# An antibody interface on a Burkholderiaceae zinc finger protein

The surface covered by the binder ran from a partly hydrophobic helical face, across neighbouring strands, to a short stretch rich in charged side chains. It belonged to a zinc finger Ogr/Delta-type domain-containing protein from Burkholderiaceae, and the binder was an antibody Fv. All structures and binding effects described here were predicted by computation, and none was measured in a laboratory.

Target sequence: MKEKQESCPLCGSQAAARTRQGSYGQWVLYACDNPQCGPVEISTKARRSLREPARQAELRALARSSREHGKVPRVGFDGPRGELYVEFD

Starting design: VH: EVQLVQSGAEVKKPGESLKISCKGSGYNFLYFRIGWVRQMPGKGLEWMGIINPIFSSTRYSPSFQGQVTISADKSITTAYLQWSSLKASDTAMYYCARVKYLRGSPAFDLWGQGTLVTVSS VL: DIVMTQTPLSSPVTLGQPASISCRSSQSLVDNEGSTRLSWLQQRPGQPPRLLIYEASNRFSGVPDRFSGSGAGTDFTLKISRVEAEDVGVYYCMQTLYDPDTFGGGTKVEIK

Structure prediction before any mutation:
Amino acid sequence: MKEKQESCPLCGSQAAARTRQGSYGQWVLYACDNPQCGPVEISTKARRSLREPARQAELRALARSSREHGKVPRVGFDGPRGELYVEFD
Amino acid sequence: EVQLVQSGAEVKKPGESLKISCKGSGYNFLYFRIGWVRQMPGKGLEWMGIINPIFSSTRYSPSFQGQVTISADKSITTAYLQWSSLKASDTAMYYCARVKYLRGSPAFDLWGQGTLVTVSS
Amino acid sequence: DIVMTQTPLSSPVTLGQPASISCRSSQSLVDNEGSTRLSWLQQRPGQPPRLLIYEASNRFSGVPDRFSGSGAGTDFTLKISRVEAEDVGVYYCMQTLYDPDTFGGGTKVEIK
């Protein structure tokens, strides 16, 4: 079990975090229990781009909404475009 | 059904404003960016720009920067393409398309039916 | 802007015979992660485009296996192994590595 406690990048609450290798980089699943947030998987590249409070706030709302549908959003970073993206499994 | 449904054909005069729409349904609108593509009569495809609905952030082709406005309304899952003052050269078919990341590469995996805009005196 | 050059401009083909469409980009389309940011679209007469191939060689869901893509770097090929009547239309390559996104000029496939 490769699980440890980390601050959720979207809300700052402590969350269980599990790292996996994907075909295009490392991803961390944050099992965030904060009612104003939710579970989210974030690439390590995207994590660097999530320091802005406005981006964090928009993605908290997405994670909360996705929890209501039993979904975990995956937040990646498109380096060539300089853009965050969301995908779903 | 997963689909993008665009607003109907428009016939306008030069100088008039116009806002056309692209409604996404059957999927989570916030998970995907929406791009706009122009096809002039008898011509190929031109990428106009894109919106990320989560952040309301836009990116435009230099050829269209300042010529159009791309926007979205998350509450009704709709993206928009808008002109403040149409020109005859804006006569074209306009498509919206959803961007999906497939193996880390973006692609337009879902297309609207198109909106024909005719601008003539 | 990245120039995408397609050849031929028109490809008249006898039913059941193969067709081959070439696309050349002015720069490599391989990103820092090793992904090739090239897709192929089909536009049948009077219809919107649809996705055929992503990442140069992967067929999109629901696309018949007579369509295949190949190539690397700057040179790409779309092949139709046995052309059917429903394959008539214009085919576009598209790059999504460099801003702005750009399309090839299109290749018209028609039955002769």
């Amino acid at each position: 079990m490769k699980e440890k406690q980390e601050s959720c990048p979207l809300c700052g609450s402590q969350a269980a975090a599990r790292t996996r290798q994907g075909s295009y980089g490392q991803w961390v699943l944050y099992a965030c229990d904060n009612p104003q947030c939710g579970p989210v998987e974030i690439s390590t590249k995207a994590r660097r781009s999530l320091r802005e409070p406005a981006r964090q706030a928009e993605l908290r709302a997405l994670a909360r909404s996705s929890r209501e549908h039993g979904k975990v959003p995956r937040v990646g970073f498109d380096g060539p475009r300089g853009e965050l993206y969301v995908e779903f499994d | 059904e997963v689909q993008l449904v665009q607003s109907g054909a428009e016939v306008k005069k030069p100088g008039e404003s116009l806002k056309i729409s692209c409604k996404g349904s059957g999927y989570n609108f916030l998970y995907f960016r929406i791009g706009w593509v122009r096809q002039m009569p008898g011509k190929g495809l031109e990428w106009m720009g894109i919106i990320n609905p989560i952040f309301s952030s836009t990116r435009y082709s230099p050829s269209f920067q300042g010529q159009v406005t791309i926007s979205a309304d998350k509450s009704i899952t709709t993206a928009y393409l808008q002109w403040s003052s149409l020109k005859a050269s804006d006569t074209a078919m306009y498509y919206c398309a959803r961007v999906k990341y497939l193996r880390g590469s973006p692609a337009f995996d879902l297309w609207g039916q198109g909106t024909l805009v005719t601008v003539s005196s | 802007d990245i120039v995408m050059t397609q050849t031929p401009l028109s490809s008249p083909v006898t039913l059941g015979q193969p067709a081959s469409i070439s696309c050349r980009s002015s720069q490599s389309l391989v990103d820092n992660e090793g992904s090739t940011r090239l897709s192929w679209l089909q536009q049948r007469p009077g219809q919107p485009p649809r996705l055929l191939i992503y990442e140069a060689s992967n067929r999109f869901s629901g696309v018949p296996d007579r369509f295949s893509g190949s190539g690397a770097g700057t040179d790409f090929t779309l092949k139709i192994s046995r052309v059917e009547a429903e394959d008539v239309g214009v085919y576009y390559c598209m790059q999504t590595l460099y801003d702005p996104d750009t399309f090839g000029g299109g290749t018209k496939v028609e039955i002769k």

Residues are numbered sequentially along each chain. Binder residues are marked heavy or light, and all others belong to the target. Each step made one swap in the reference, meaning the best design up to that point.

## The hydrophobic face around Leu62

The first step, heavy Tyr31Phe, removed the hydroxyl from a CDR-H1 tyrosine that lay against Leu62, Pro73, Val86 and Phe88 and hydrogen-bonded to Ser66. The swap was predicted to be tolerated, with no clear gain, and was not kept. Phenylalanine retained only Leu62 and Phe88, while heavy Leu30 parted from Leu62 and heavy Ile54 from Leu59. The hydroxyl and the lost contacts apparently contributed little in this setting.

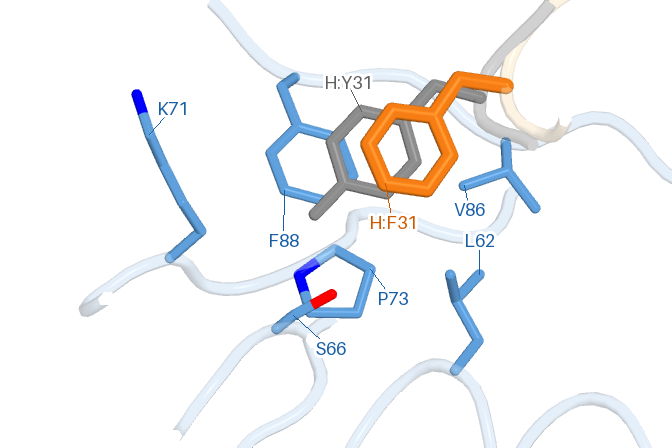
Heavy Tyr31Phe, with the old side chain in gray, the new one in orange, and target residues including Leu62, Ser66 and Phe88 in blue. Dashes in these pictures mark polar contacts in a single prediction; some don't hold up in repeat predictions, and the text doesn't count them.

## Asp78 and the Tyr24 loop

Light Arg37Gly removed a CDR-L1 side chain that formed a salt bridge with Asp78 and rested on Pro80, close to the like charge of Arg81. The variant ranked lower than the reference. Its binding pose could not be modelled reliably, but losing the salt bridge plausibly outweighed any relief of repulsion.

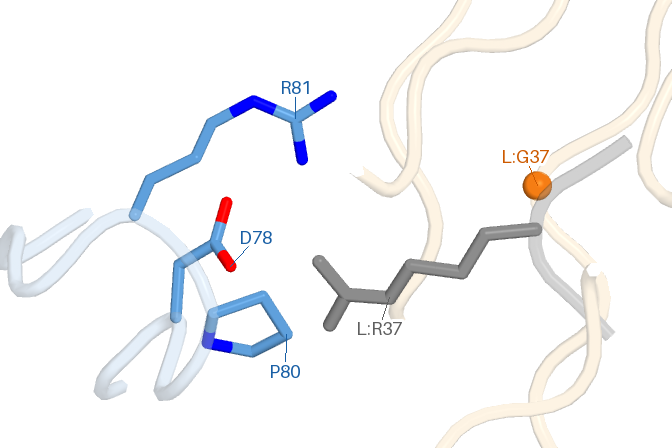
Light Arg37Gly beside target Asp78, Pro80 and Arg81.

Light Arg37Tyr replaced the same partner of Asp78 and Pro80 with a large, neutral ring. This design scored below the reference. Its placement on the target was also uncertain, although the result suggested that bulk could not stand in for positive charge.

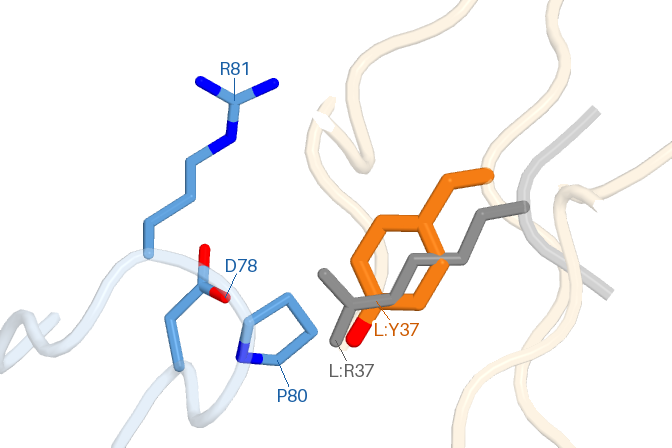
Light Arg37Tyr beside target Asp78, Pro80 and Arg81.

In CDR-H3, heavy Gly104Ala added a methyl group to a residue that only grazed Tyr24. The swap was predicted to be damaging. No dependable pose emerged, so contacts could not explain the result. The loop may need a backbone conformation that glycine adopts more easily than alanine.

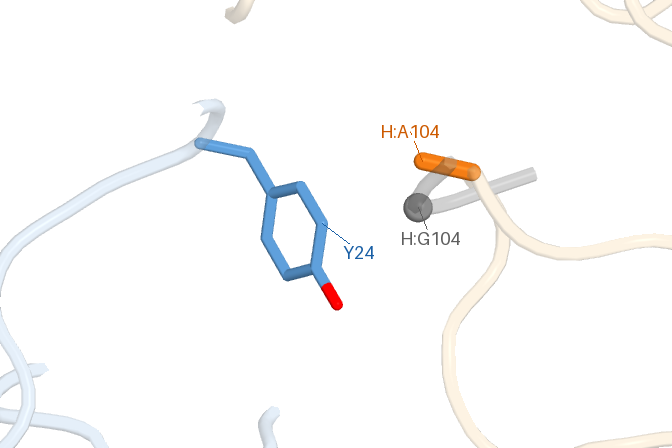
Heavy Gly104Ala near target Tyr24, with the variant laid onto the earlier design's pose.

## Arg81, Glu83 and the adjoining strand

Light Asp99Tyr altered a CDR-L3 residue that had only marginal contact with Arg81. The variant scored above the starting design and became the reference. The tyrosine packed against Arg81 and Glu83 and hydrogen-bonded to the latter, probably an improvement on a short acidic side chain near another acid.

The surroundings shifted as well. Heavy Arg33 gained packing with Glu83 and a hydrogen bond to the Leu84 backbone, while heavy Asn52 lost its own bond to that backbone. Light Tyr98 settled on Pro80, and heavy Arg59 gave up both its salt bridge to Glu83 and its unfavourable closeness to Arg81.

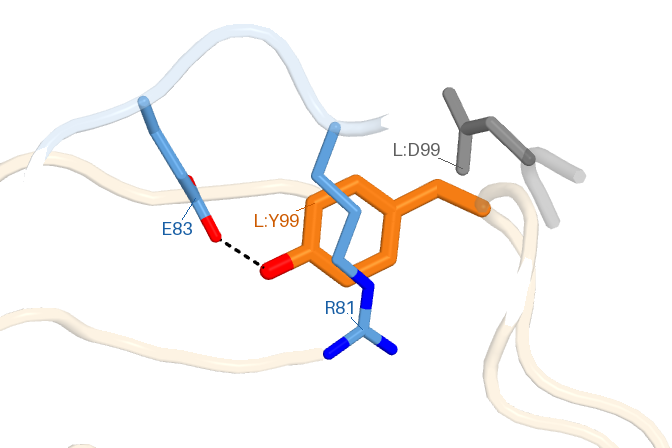
Light Asp99Tyr with target Arg81 and Glu83.

Light Tyr99Gln then exchanged the ring lying on Arg81 and Glu83 for a flexible amide. It ranked lower, and the tyrosine stayed. Glutamine still met Arg81 but no longer engaged Glu83, suggesting that the ring's value lay in spanning both. Heavy Arg33 also lost its packing with Glu83 and came near the positive Arg81, while heavy Tyr31 drew away from Pro73 and Val86.

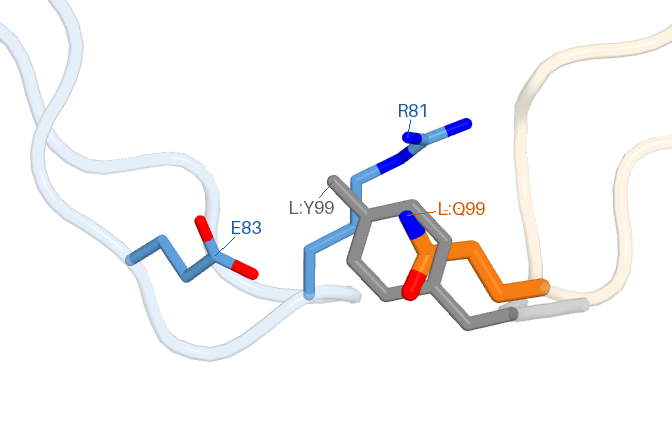
Light Tyr99Gln with target Arg81 and Glu83.

Heavy Asn52Phe placed an aromatic ring in CDR-H2, where the asparagine now only brushed Leu84. The swap was predicted to be advantageous and was carried forward with light Tyr99. The ring itself made only faint contact with Leu84 and Val86. Elsewhere, heavy Asn28 reached Phe88 and heavy Tyr101 reached Glu87, whereas heavy Tyr31 lost Ser66 and Pro73, and heavy Ile54 lost Leu59. These mixed changes gave no clear explanation, though a nonpolar side chain may have suited the hydrophobic strand better than an amide no longer bonded to it.

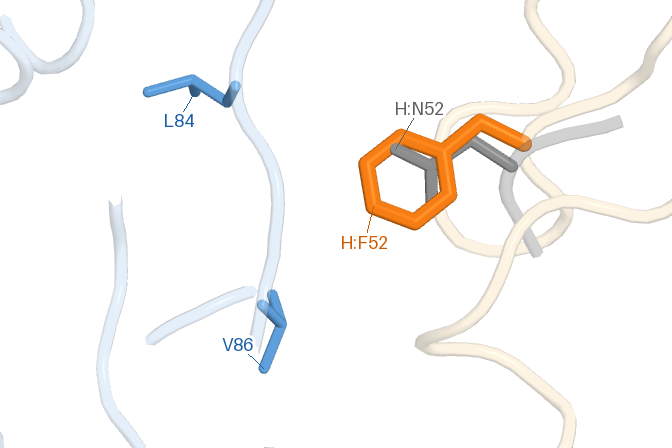
Heavy Asn52Phe next to target Leu84 and Val86.

## Pro80 and Lys45

Light Leu97Asp introduced a charge where a CDR-L3 leucine rested against Pro80. The design scored below the reference. Aspartate scarcely reached Pro80 or Arg81, and new packing between heavy Pro106 and Arg81 evidently did not compensate. The nonpolar proline ring was probably better covered by leucine than by a carboxylate, which is costly to remove from water.

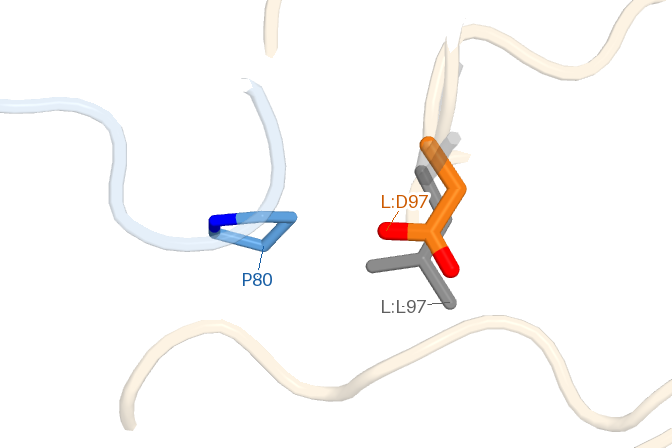
Light Leu97Asp beside target Pro80.

Light Glu33Trp substituted a bulky ring for the CDR-L1 glutamate that formed a salt bridge with Lys45. The variant ranked about level with the reference, which remained unchanged. Tryptophan lay against Tyr24 instead, so aromatic packing seemed to offset the lost charge pair.

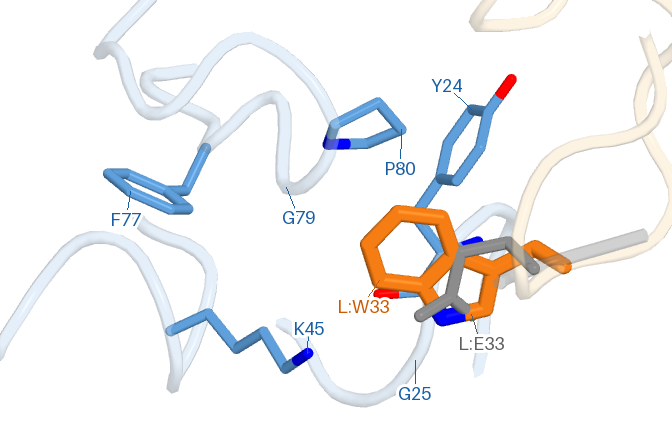
Light Glu33Trp among target residues including Tyr24, Lys45, Phe77 and Pro80.

## The charged stretch from Asp78 to Glu83

Light Tyr99Gly removed a side chain that by now both packed against and hydrogen-bonded to Arg81 and Glu83. This swap was predicted to be damaging. Glycine held no consistent contact with the target, and light Tyr98 lost Pro80. Heavy Arg59 regained its salt bridge to Glu83 along with its proximity to Arg81, and light Asp31 hydrogen-bonded to Tyr24, but these changes apparently could not replace the tyrosine.

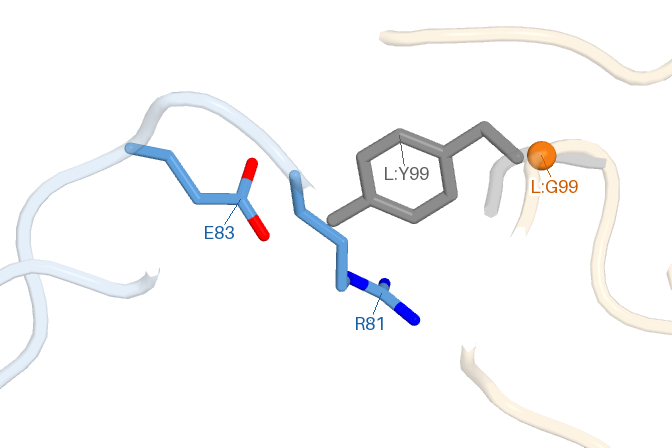
Light Tyr99Gly with target Arg81 and Glu83.

Further along CDR-L3, light Asp101Tyr replaced an aspartate that formed a salt bridge with Arg81. The variant ranked lower. The new ring hardly met Arg81, and light Tyr99 lost its hydrogen bond to that residue. Heavy Tyr31 gained packing with Leu59 and a hydrogen bond to the Glu58 backbone, and heavy Arg59 paired with Glu83, but a countercharge for Arg81 seemed to matter more.

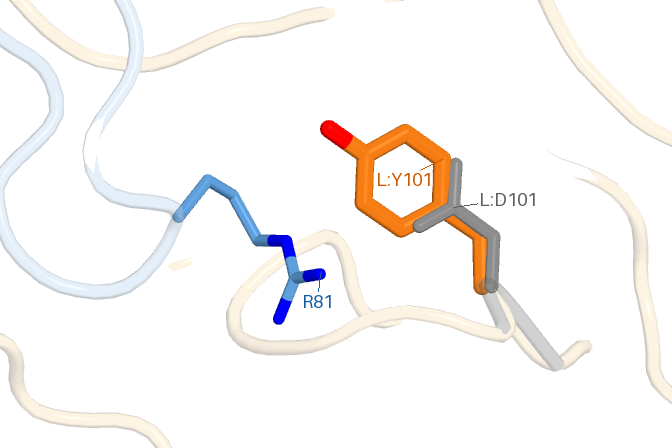
Light Asp101Tyr facing target Arg81.

The next step applied light Tyr99Gln with heavy Phe52 present, replacing the tyrosine bonded to both Arg81 and Glu83. The result scored below the reference. Glutamine kept only packing with Arg81, although light Asp31 and light Glu33 both closed on Tyr24, the former with a hydrogen bond. Aspartate, glutamine and glycine had thus all fallen short of tyrosine here, consistent with a benefit from engaging Arg81 and Glu83 together.

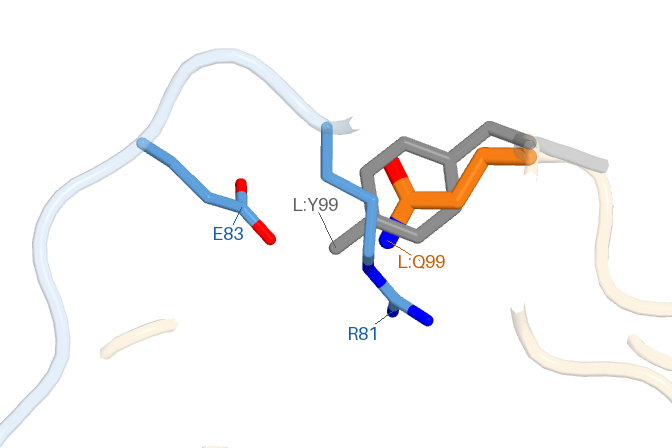
Light Tyr99Gln alongside target Arg81 and Glu83.

Heavy Pro106His changed a CDR-H3 proline that skimmed Asp78 and Arg81. It was predicted to be damaging. Histidine packed against Arg81 and light Glu33 against Tyr24, while heavy Asn28 lost Phe88. The contacts did not readily explain the decline, which may have reflected the loss of proline's restraint on the loop.

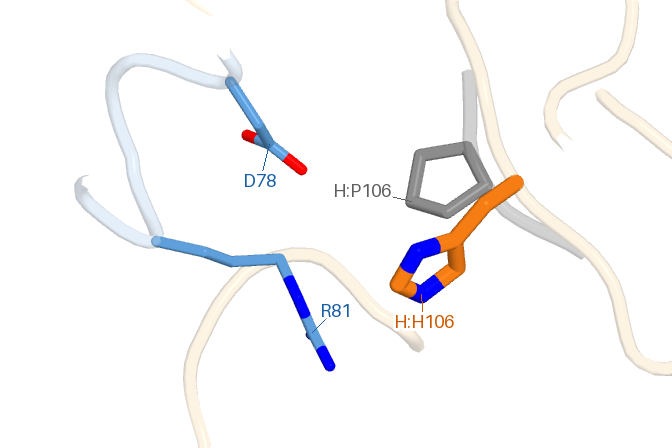
Heavy Pro106His near target Asp78 and Arg81.

Light Arg37Tyr was then made in the current reference, where the arginine formed its salt bridge with Asp78 and still lay near Arg81. The design ranked lower. This time a pose could be modelled, with the tyrosine on Pro80 and the salt bridge gone. Together with the earlier swaps at this position, that pointed to the charge pair as the arginine's main contribution.

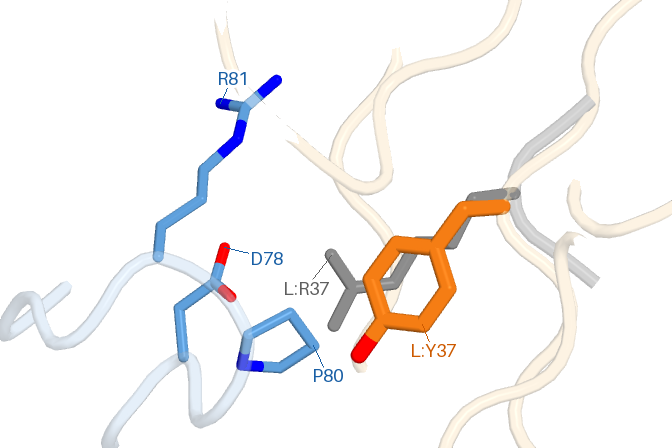
Light Arg37Tyr with target Asp78, Pro80 and Arg81.

## The helix at Arg55

Heavy Ser57Asp put a negative charge at a CDR-H2 position that had no lasting contact with the target. The variant ranked higher and became the reference. The aspartate formed a salt bridge with Arg55, a likely source of the gain because it added a charge pair without sacrificing any contact of the serine. Heavy Tyr31 also regained its hydrogen bond to Ser66, heavy Ile54 met Leu62, and light Asp31 hydrogen-bonded to Tyr24. Heavy Asn28 lost Phe88, and heavy Tyr101 lost Glu87.

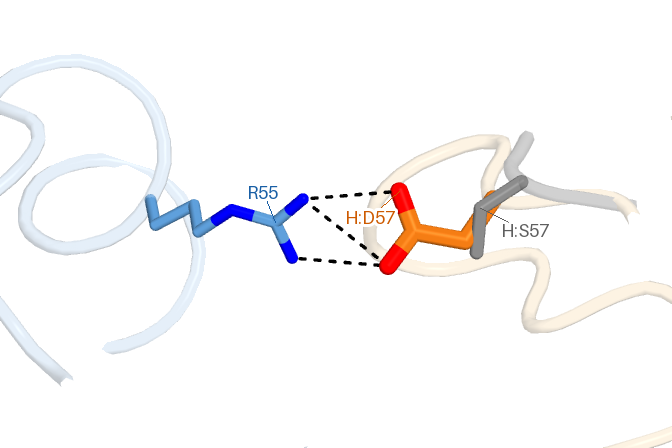
Heavy Ser57Asp beside target Arg55.

## The interface as a whole

The best design combined light Asp99Tyr, heavy Asn52Phe and heavy Ser57Asp. It ranked far higher than the start, and its interface was predicted with confidence.

Final design: VH: EVQLVQSGAEVKKPGESLKISCKGSGYNFLYFRIGWVRQMPGKGLEWMGIIFPIFSDTRYSPSFQGQVTISADKSITTAYLQWSSLKASDTAMYYCARVKYLRGSPAFDLWGQGTLVTVSS VL: DIVMTQTPLSSPVTLGQPASISCRSSQSLVDNEGSTRLSWLQQRPGQPPRLLIYEASNRFSGVPDRFSGSGAGTDFTLKISRVEAEDVGVYYCMQTLYYPDTFGGGTKVEIK

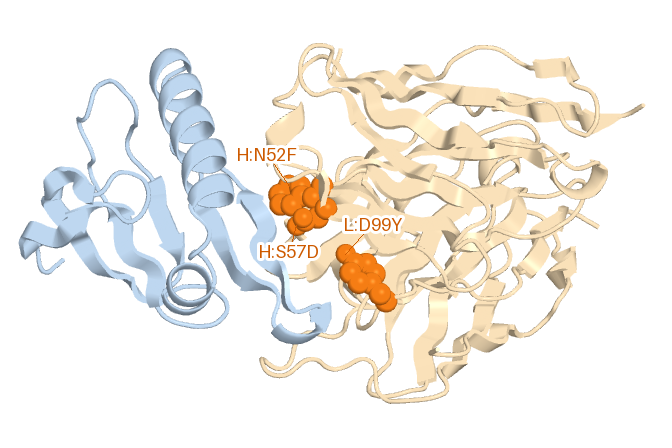
The final complex, with the target in pale blue, the binder in pale orange, and side chains that differ from the start as orange spheres.

On the helical face and strands, the predictions favoured nonpolar and aromatic side chains bordered by matched charges. In the final model, heavy Leu30, Tyr31, Phe32, Ile54 and Phe55 together covered Leu59, Leu62, Leu84, Val86 and Phe88, and heavy Phe52 now lay against Tyr85 and Val86. Around them, heavy Asp57 paired with Arg55, heavy Lys74 with Glu58, and heavy Arg33 with Glu83.

Along the charged stretch, the predictions favoured arginine at light 37 for Asp78, leucine at light 97 for Pro80, aspartate at light 101 for Arg81, and tyrosine at light 99 to span Arg81 and Glu83. They left room for phenylalanine at heavy 31 and tryptophan at light 33. They weighed against breaking the light-chain salt bridges to Asp78 and Arg81, placing an acid at light 97, shrinking light Tyr99, or giving heavy Gly104 and heavy Pro106 the larger side chains tried in CDR-H3.